Designing a minibinder against the helices of FliJ

A helical surface that mixes greasy and charged side chains poses an awkward chemical problem. A partner has to cover the hydrocarbon and the aromatic rings while leaving the neighboring charges either paired or in water. The site here was such a surface, on the flagellar protein FliJ from an unclassified Geomicrobium, and the binder was a 77-residue minibinder. Every structure and every verdict on binding that follows came from computation, not from experiment.

The target sequence, possibly one domain of the protein, was: MTFRFRLEKLLQVKENEANDCQVKYNEAVKKFETVGYELYHWLKQKETTKQKVDQNVVAGTTIAALQEAELMSKRLEKQILIWQHEADVSRQHMVKMKQEWQAANTELKKLEKMKGKNKEREREEQNRLEQLQLDETAVMQYIRAE

The starting design was: DDDDDDDEDAEILKVILHILKAIIMRILKKLLKVARIMRNHPDDDDVDDFEEILDKLFDQLAEALKASKEAQKALEQ

Backbone model:
Amino acid sequence: MTFRFRLEKLLQVKENEANDCQVKYNEAVKKFETVGYELYHWLKQKETTKQKVDQNVVAGTTIAALQEAELMSKRLEKQILIWQHEADVSRQHMVKMKQEWQAANTELKKLEKMKGKNKEREREEQNRLEQLQLDETAVMQYIRAE
Amino acid sequence: DDDDDDDEDAEILKVILHILKAIIMRILKKLLKVARIMRNHPDDDDVDDFEEILDKLFDQLAEALKASKEAQKALEQ
């Protein structure tokens, strides 16, 4: 098998590796979206709950209602802490997957450049051989005219 | 005395936590919008620009999350 066949096989392997890395990166982005929406949901719930409690205090409320609101606030804080951690973990994973995808693309681009150089060298050699054949034909025609 | 200082420190930490959570919500909203655009349009010519924006927003989120964890830990002590 020729050097061209080995290069094409290596190019295909590296192309598949880059595609696999891209899929992993896209999955990491989707995971971050899911976790981020959960964190945003709990942060928004706490904001809304605080606004309702503030309105009820102004309008008048009971001690029992204030105690219930404090329990709700503590539950919301617990959820916010959980999802803050999960958001940070998913962010770190996303950064790692992007770095791996970028590295795979760099390797793929190197091989694509090498393939382009080899294709140009083959075209130049064929042109050289065609010019030699044309020159030989011209010499033969000149000899016959003599 | 010591008790008064502890109460003022705790109230300052609660204010800081409230501000940090608002900042985190704002950063998350922007990140989720950009991430959704990139996921739905992975072949778009503007993907490199969105990735740069995403990287900067991730750095801001990481800083805000770290500050929030530290402030929450200090409040619980």
């Amino acid at each position: 098998m020729t050097f061209r066949f080995r290069l094409e096989k290596l190019l295909q392997v590296k192309e598949n590796e880059a595609n696999d890395c891209q899929v992993k990166y896209n999955e990491a982005v989707k995971k971050f979206e899911t976790v981020g929406y959960e964190l945003y949901h709990w942060l928004k719930q706490k904001e809304t709950t605080k606004q309702k409690v503030d309105q009820n205090v102004v309008a008048g409320t009971t001690i029992a209602a204030l105690q219930e609101a404090e329990l709700m606030s503590k539950r919301l804080e617990k959820q916010i802490l959980i999802w803050q951690h999960e958001a940070d973990v998913s962010r770190q994973h996303m950064v790692k997957m992007k770095q791996e995808w970028q590295a795979a693309n760099t390797e793929l681009k190197k091989l694509e450049k090498m393939k382009g150089k080899n294709k140009e060298r083959e075209r130049e050699e064929q042109n050289r051989l065609e010019q030699l054949q044309l020159d030989e034909t011209a010499v033969m025609q000149y000899i016959r005219a003599e | 005395d010591d008790d008064d200082d502890d109460d003022e420190d705790a109230e300052i930490l609660k204010v800081i936590l409230h501000i940090l959570k608002a900042i985190i919500m704002r950063i998350l909203k922007k990140l989720l919008k950009v991430a959704r655009i990139m996921r739905n349009h992975p072949d778009d010519d503007d993907v490199d620009d969105f990735e740069e924006i995403l990287d900067k927003l991730f750095d801001q989120l990481a800083e805000a999350l770290k500050a929030s964890k530290e402030a929450q830990k200090a409040l619980e002590q």

The binder met the target with two helices. The first laid M25, L28, L31 and L32 along the target's stretch from F32 to K44, flanked by salt bridges from binder K21 to target E77 and from binder R39 to target E33. The second set F58, L61, A62 and L65 against the target's F32, Q84, R91 and M94. Each trial made one edit to the current lead, the best design up to that point, and was judged against it.

The first trial changed L to E at position 31, on the binder's first helix, and gave a poorer predicted binder. The leucine had rested against the target's F32, whereas the glutamate variant could not be placed on the target with confidence. A carboxylate is costly to take out of water, and the phenyl ring probably offered little in return.

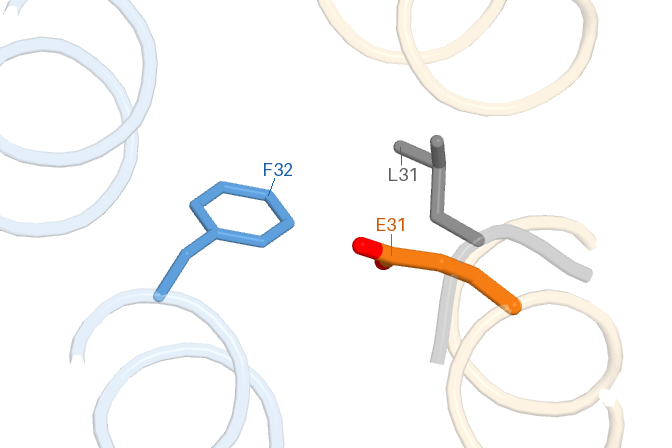
L to E at binder position 31 beside target F32, with the old side chain in gray, the new one in orange and the target in blue. Here and below, any dashes link polar atoms that lie close in one sampled model; the text follows the consensus of the predictions, so the two can differ.

Next came L to W at position 28, also on the first helix, and the result was a far poorer predicted binder. L28 had been in contact with the target's L39, and with tryptophan no reliable binding arrangement emerged. Both side chains are hydrophobic, so the likely trouble was fitting a broad, rigid indole into a leucine's space.

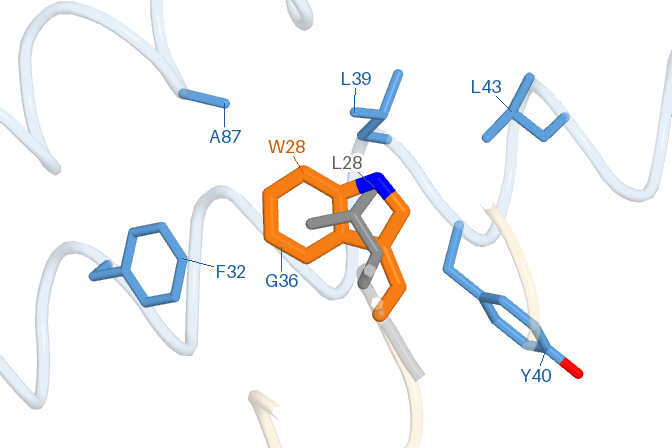
L to W at binder position 28, with target F32, G36, L39, Y40, L43 and A87.

L to N at position 28 also made a far poorer predicted binder. The contact with target L39 again gave way to an uncertain placement. Asparagine is close to leucine in size, but its amide needs hydrogen bonds that a hydrocarbon neighbor cannot supply. Together, these variants suggested that the position needed both moderate bulk and nonpolar character.

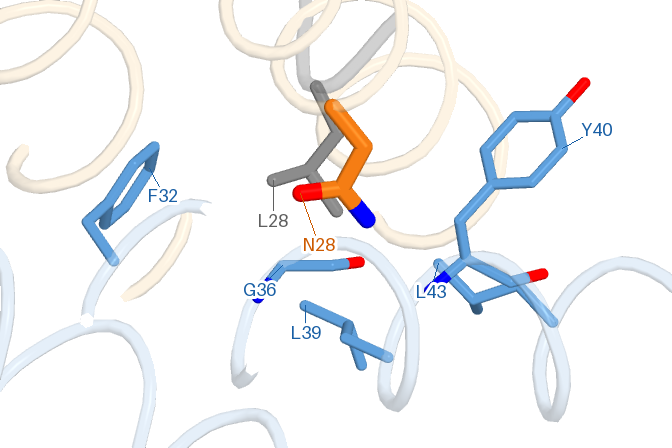
L to N at binder position 28, with the variant laid onto the earlier design's pose near target F32, G36, L39, Y40 and L43.

The following trial, L to M at position 65 on the second helix, produced a far better predicted binder. Leucine had touched the target's Q84. Methionine kept that contact and extended to A87 and D88, while binder Q72 came to lie against target E77. A longer, unbranched side chain can bend along a surface, which plausibly let it cover ground beyond leucine's reach. This design became the current lead.

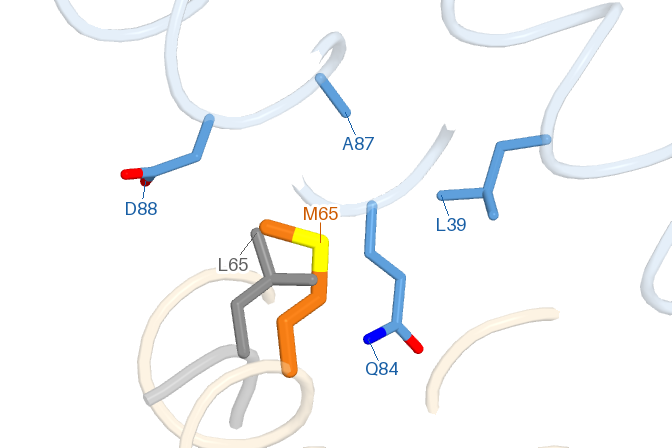
L to M at binder position 65, with target L39, Q84, A87 and D88.

With K to P at position 69, about a turn further along that helix, the design was a far poorer predicted binder. The lysine had only grazed target Q84, yet the proline variant had no dependable position on the target. Proline lacks the backbone NH that a helix uses for hydrogen bonding, so it may have distorted the segment carrying M65.

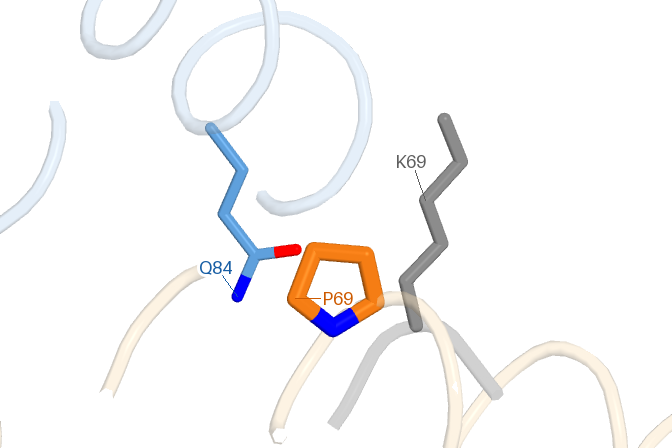
K to P at binder position 69, near target Q84.

Back on the first helix, L to F at position 32 yielded a better predicted binder. Leucine had lain across the target's E33, G36 and Y37, and phenylalanine added Y40. Binder L28 also gained contact with target F32, although binder R36 lost a backbone hydrogen bond to target E33. Glycine has no side chain, so G36 leaves a hollow between larger residues, and a flat ring probably filled it well. The current lead now carried both M65 and F32.

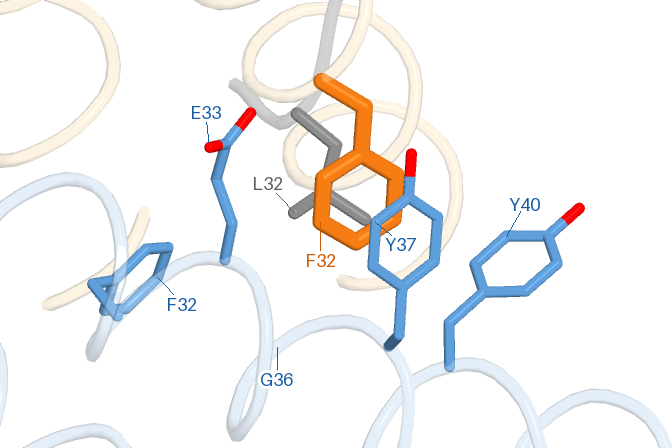
L to F at binder position 32, with target F32, E33, G36, Y37 and Y40.

Changing A to N at position 62, on the second helix, left a far poorer predicted binder. The alanine had sat snugly against target R91, but asparagine only brushed D88 and R91. Elsewhere, binder H18 lost touch with target K50, and binder L28 with target F32. Those distant losses suggested that the larger, polar side chain had nudged the whole binder out of its seat.

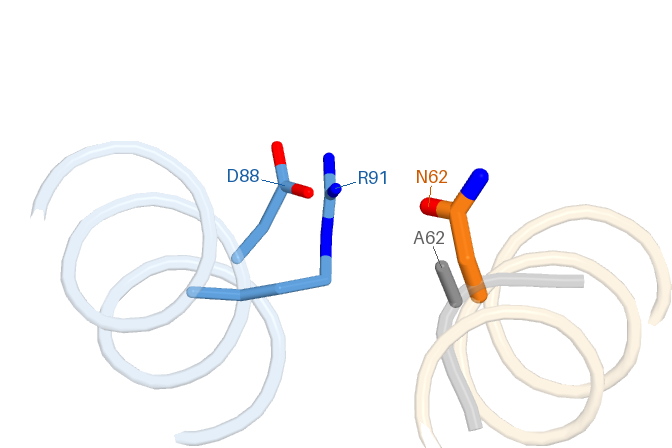
A to N at binder position 62, with target D88 and R91.

R to Y at position 39, on the first helix, resulted in a poorer predicted binder. Arginine had formed a salt bridge with target E33, while tyrosine made only glancing contact with V29, K30 and E33. Binder A35 also slipped away from E33. A neutral ring apparently could not make up for the missing charge pair.

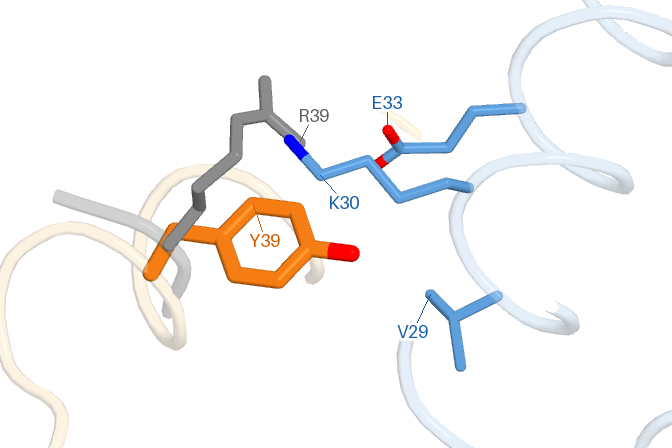
R to Y at binder position 39, with target V29, K30 and E33.

A poorer predicted binder also came from R to N at position 39. The short amide scarcely reached target K30, and both the salt bridge and the contact between binder A35 and target E33 were gone. Since a large and a small neutral residue fared alike, arginine's positive charge on a long side chain seemed to be what mattered.

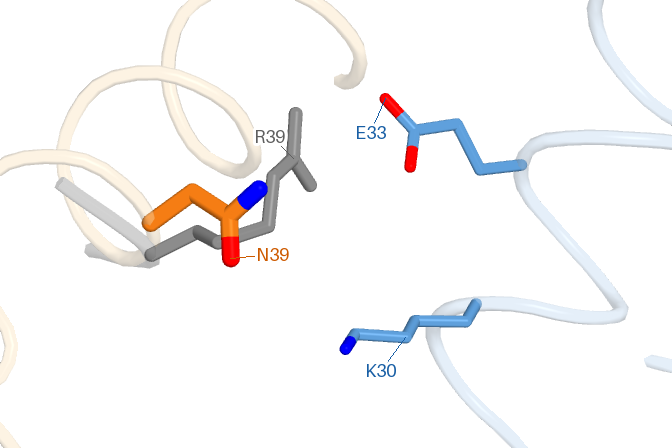
R to N at binder position 39, with target K30 and E33.

After M to I at position 25, on the first helix, the design was about as good a predicted binder as the current lead. Methionine had touched the target's Y40, L43, K44 and E47, and isoleucine kept all but E47. Either hydrophobic side chain evidently covered the main patch, and the reach to E47 seemed to add little. The current lead kept M25.

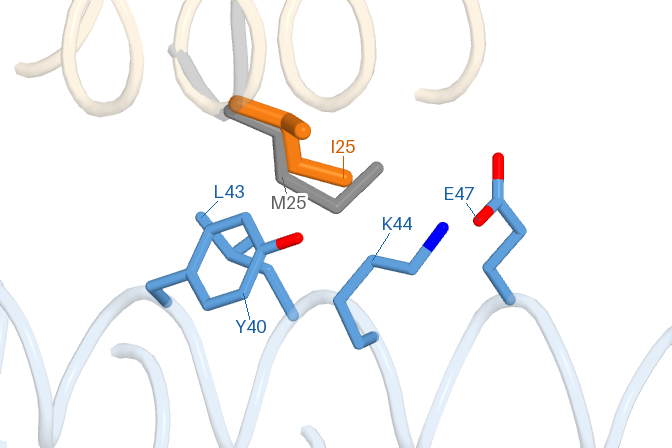
M to I at binder position 25, with target Y40, L43, K44 and E47.

D to E at position 7 made neither a better nor a poorer predicted binder to any clear degree. In this acidic stretch at the start of the binder, neither residue held a lasting contact with the target. The edit preserved the charge and added only a methylene group, and it was not carried forward.

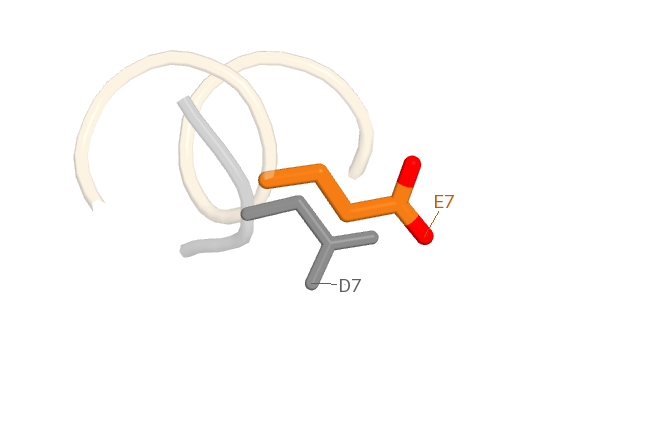
D to E at binder position 7, with no target residue close enough to be drawn.

Returning to the binder's position 32, F to I gave a poorer predicted binder. Isoleucine stayed on target G36 and Y37 but gave up E33 and Y40. Binder R36 gained a salt bridge to E33, but binder L28, A35 and M65 lost their respective contacts with target F32, E33 and A87. The smaller, branched side chain probably filled the hollow less completely than the ring had.

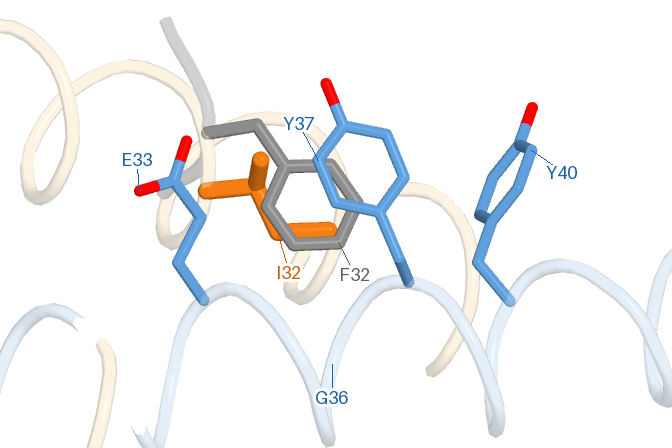
F to I at binder position 32, with target E33, G36, Y37 and Y40.

F to Y at the same position made the design a far poorer predicted binder. Of phenylalanine's partners, tyrosine retained only target E33, and binder L28 came away from target F32. The sole chemical difference was a hydroxyl group, which may have found no room or no hydrogen bond partner and so displaced the ring from G36.

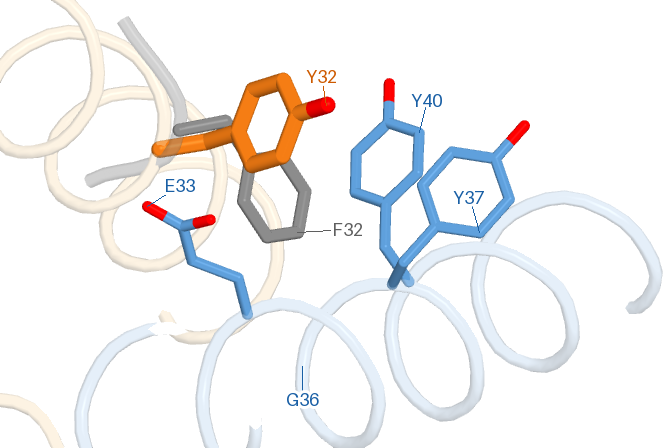
F to Y at binder position 32, with target E33, G36, Y37 and Y40.

The variant with F to W at position 32 was likewise a far poorer predicted binder. Tryptophan still touched target G36, Y37 and Y40, but not E33. Binder K21 lost contact with target K46, and binder A35 with E33. Reaching Y40 was therefore not enough. Across the series, the hollow seemed to suit a plain phenyl ring, with aliphatic residues underfilling it and larger rings fitting badly.

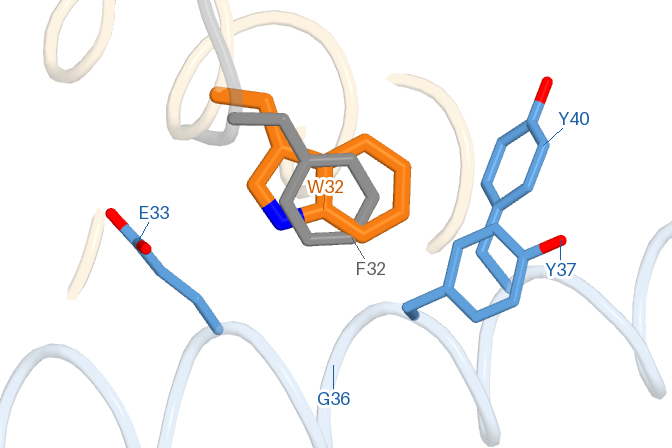
F to W at binder position 32, with target E33, G36, Y37 and Y40.

On the second helix, M to I at position 65 produced a far poorer predicted binder. Isoleucine held on to target Q84 but lost A87 and D88. Binder S68 gained a hydrogen bond to Q84, while binder K21 came close to the like charge of target K46. Isoleucine thus had the same limited footprint as the original leucine, supporting the idea that methionine's length and flexibility mattered.

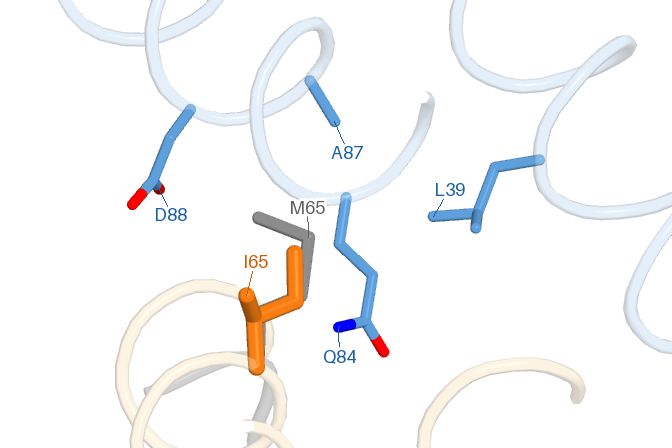
M to I at binder position 65, with target L39, Q84, A87 and D88.

F to L at position 58, on the same helix, gave a better predicted binder. Leucine touched the same target residues as phenylalanine had: F32, R91 and M94. Binder E51 gained a hydrogen bond to target Y25, and binder L28 lost its contact with target F32. The smaller side chain may have let the helix settle differently, though the contacts did not clearly explain the gain. L58 joined M65 and F32 in the current lead.

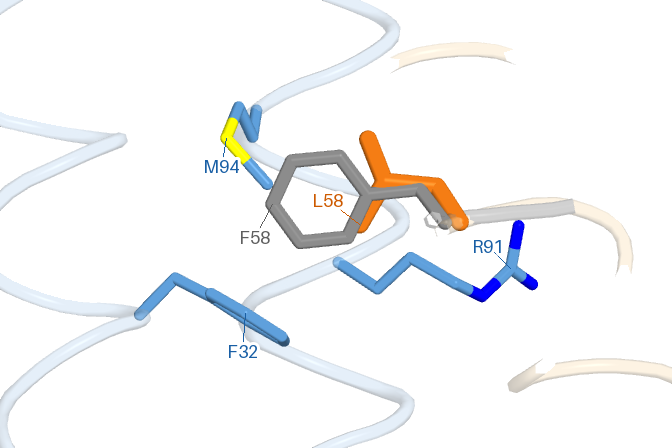
F to L at binder position 58, with target F32, R91 and M94.

L to N at position 31, on the first helix, led to a far poorer predicted binder. Where leucine had leaned on target F32, asparagine merely skimmed E33, and the binder adopted a different pose. A neutral amide had now fared badly here, as the glutamate had earlier, which pointed to the loss of nonpolar contact with the ring as the shared cause.

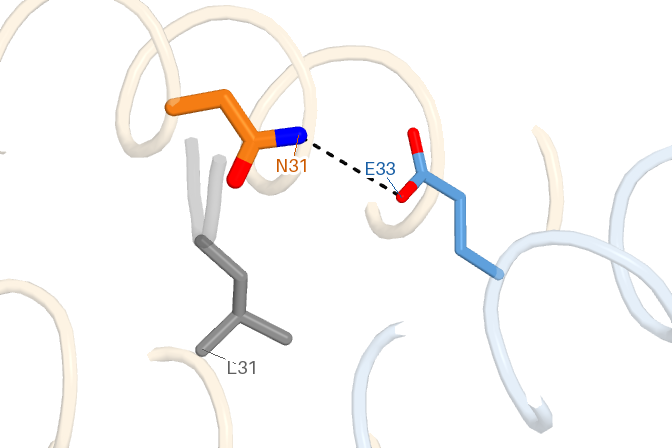
L to N at binder position 31, with the old binder laid onto the new pose near target E33.

The best design overall combined L to M at position 65, L to F at position 32 and F to L at position 58. It was a far better predicted binder than the starting design, and its interface was modelled with confidence.

Its sequence was: DDDDDDDEDAEILKVILHILKAIIMRILKKLFKVARIMRNHPDDDDVDDFEEILDKLLDQLAEAMKASKEAQKALEQ

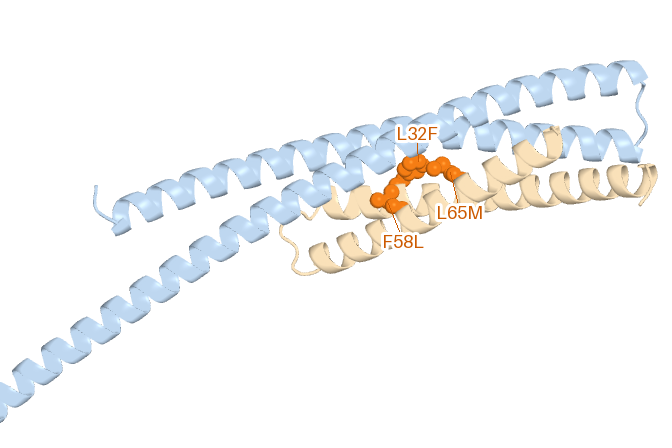
The whole final complex, with the target in pale blue, the binder in pale orange and the side chains that differ from the start as orange spheres.

For this target, the predictions favored a nonpolar core with closely matched shapes. On the binder's first helix, that meant leucine at 28 against target L39 and Y40, leucine at 31 against target F32, and phenylalanine at 32 over G36, Y37 and Y40. Position 25 accepted methionine or isoleucine. On the second helix, they favored leucine over phenylalanine at 58, a small alanine at 62 against target R91, and a flexible methionine at 65 reaching Q84, A87 and D88.

Around that core, they favored arginine at binder position 39, paired with target E33. The model also kept salt bridges from binder K21 to target E77 and from binder E51 and D55 to target K98, though no trial edited those residues. The predictions argued against polar replacements at binder positions 28, 31 and 62, tryptophan at 28, rings larger than phenylalanine's at 32, isoleucine at 32 or 65, neutral residues at 39, and proline in the helix at 69.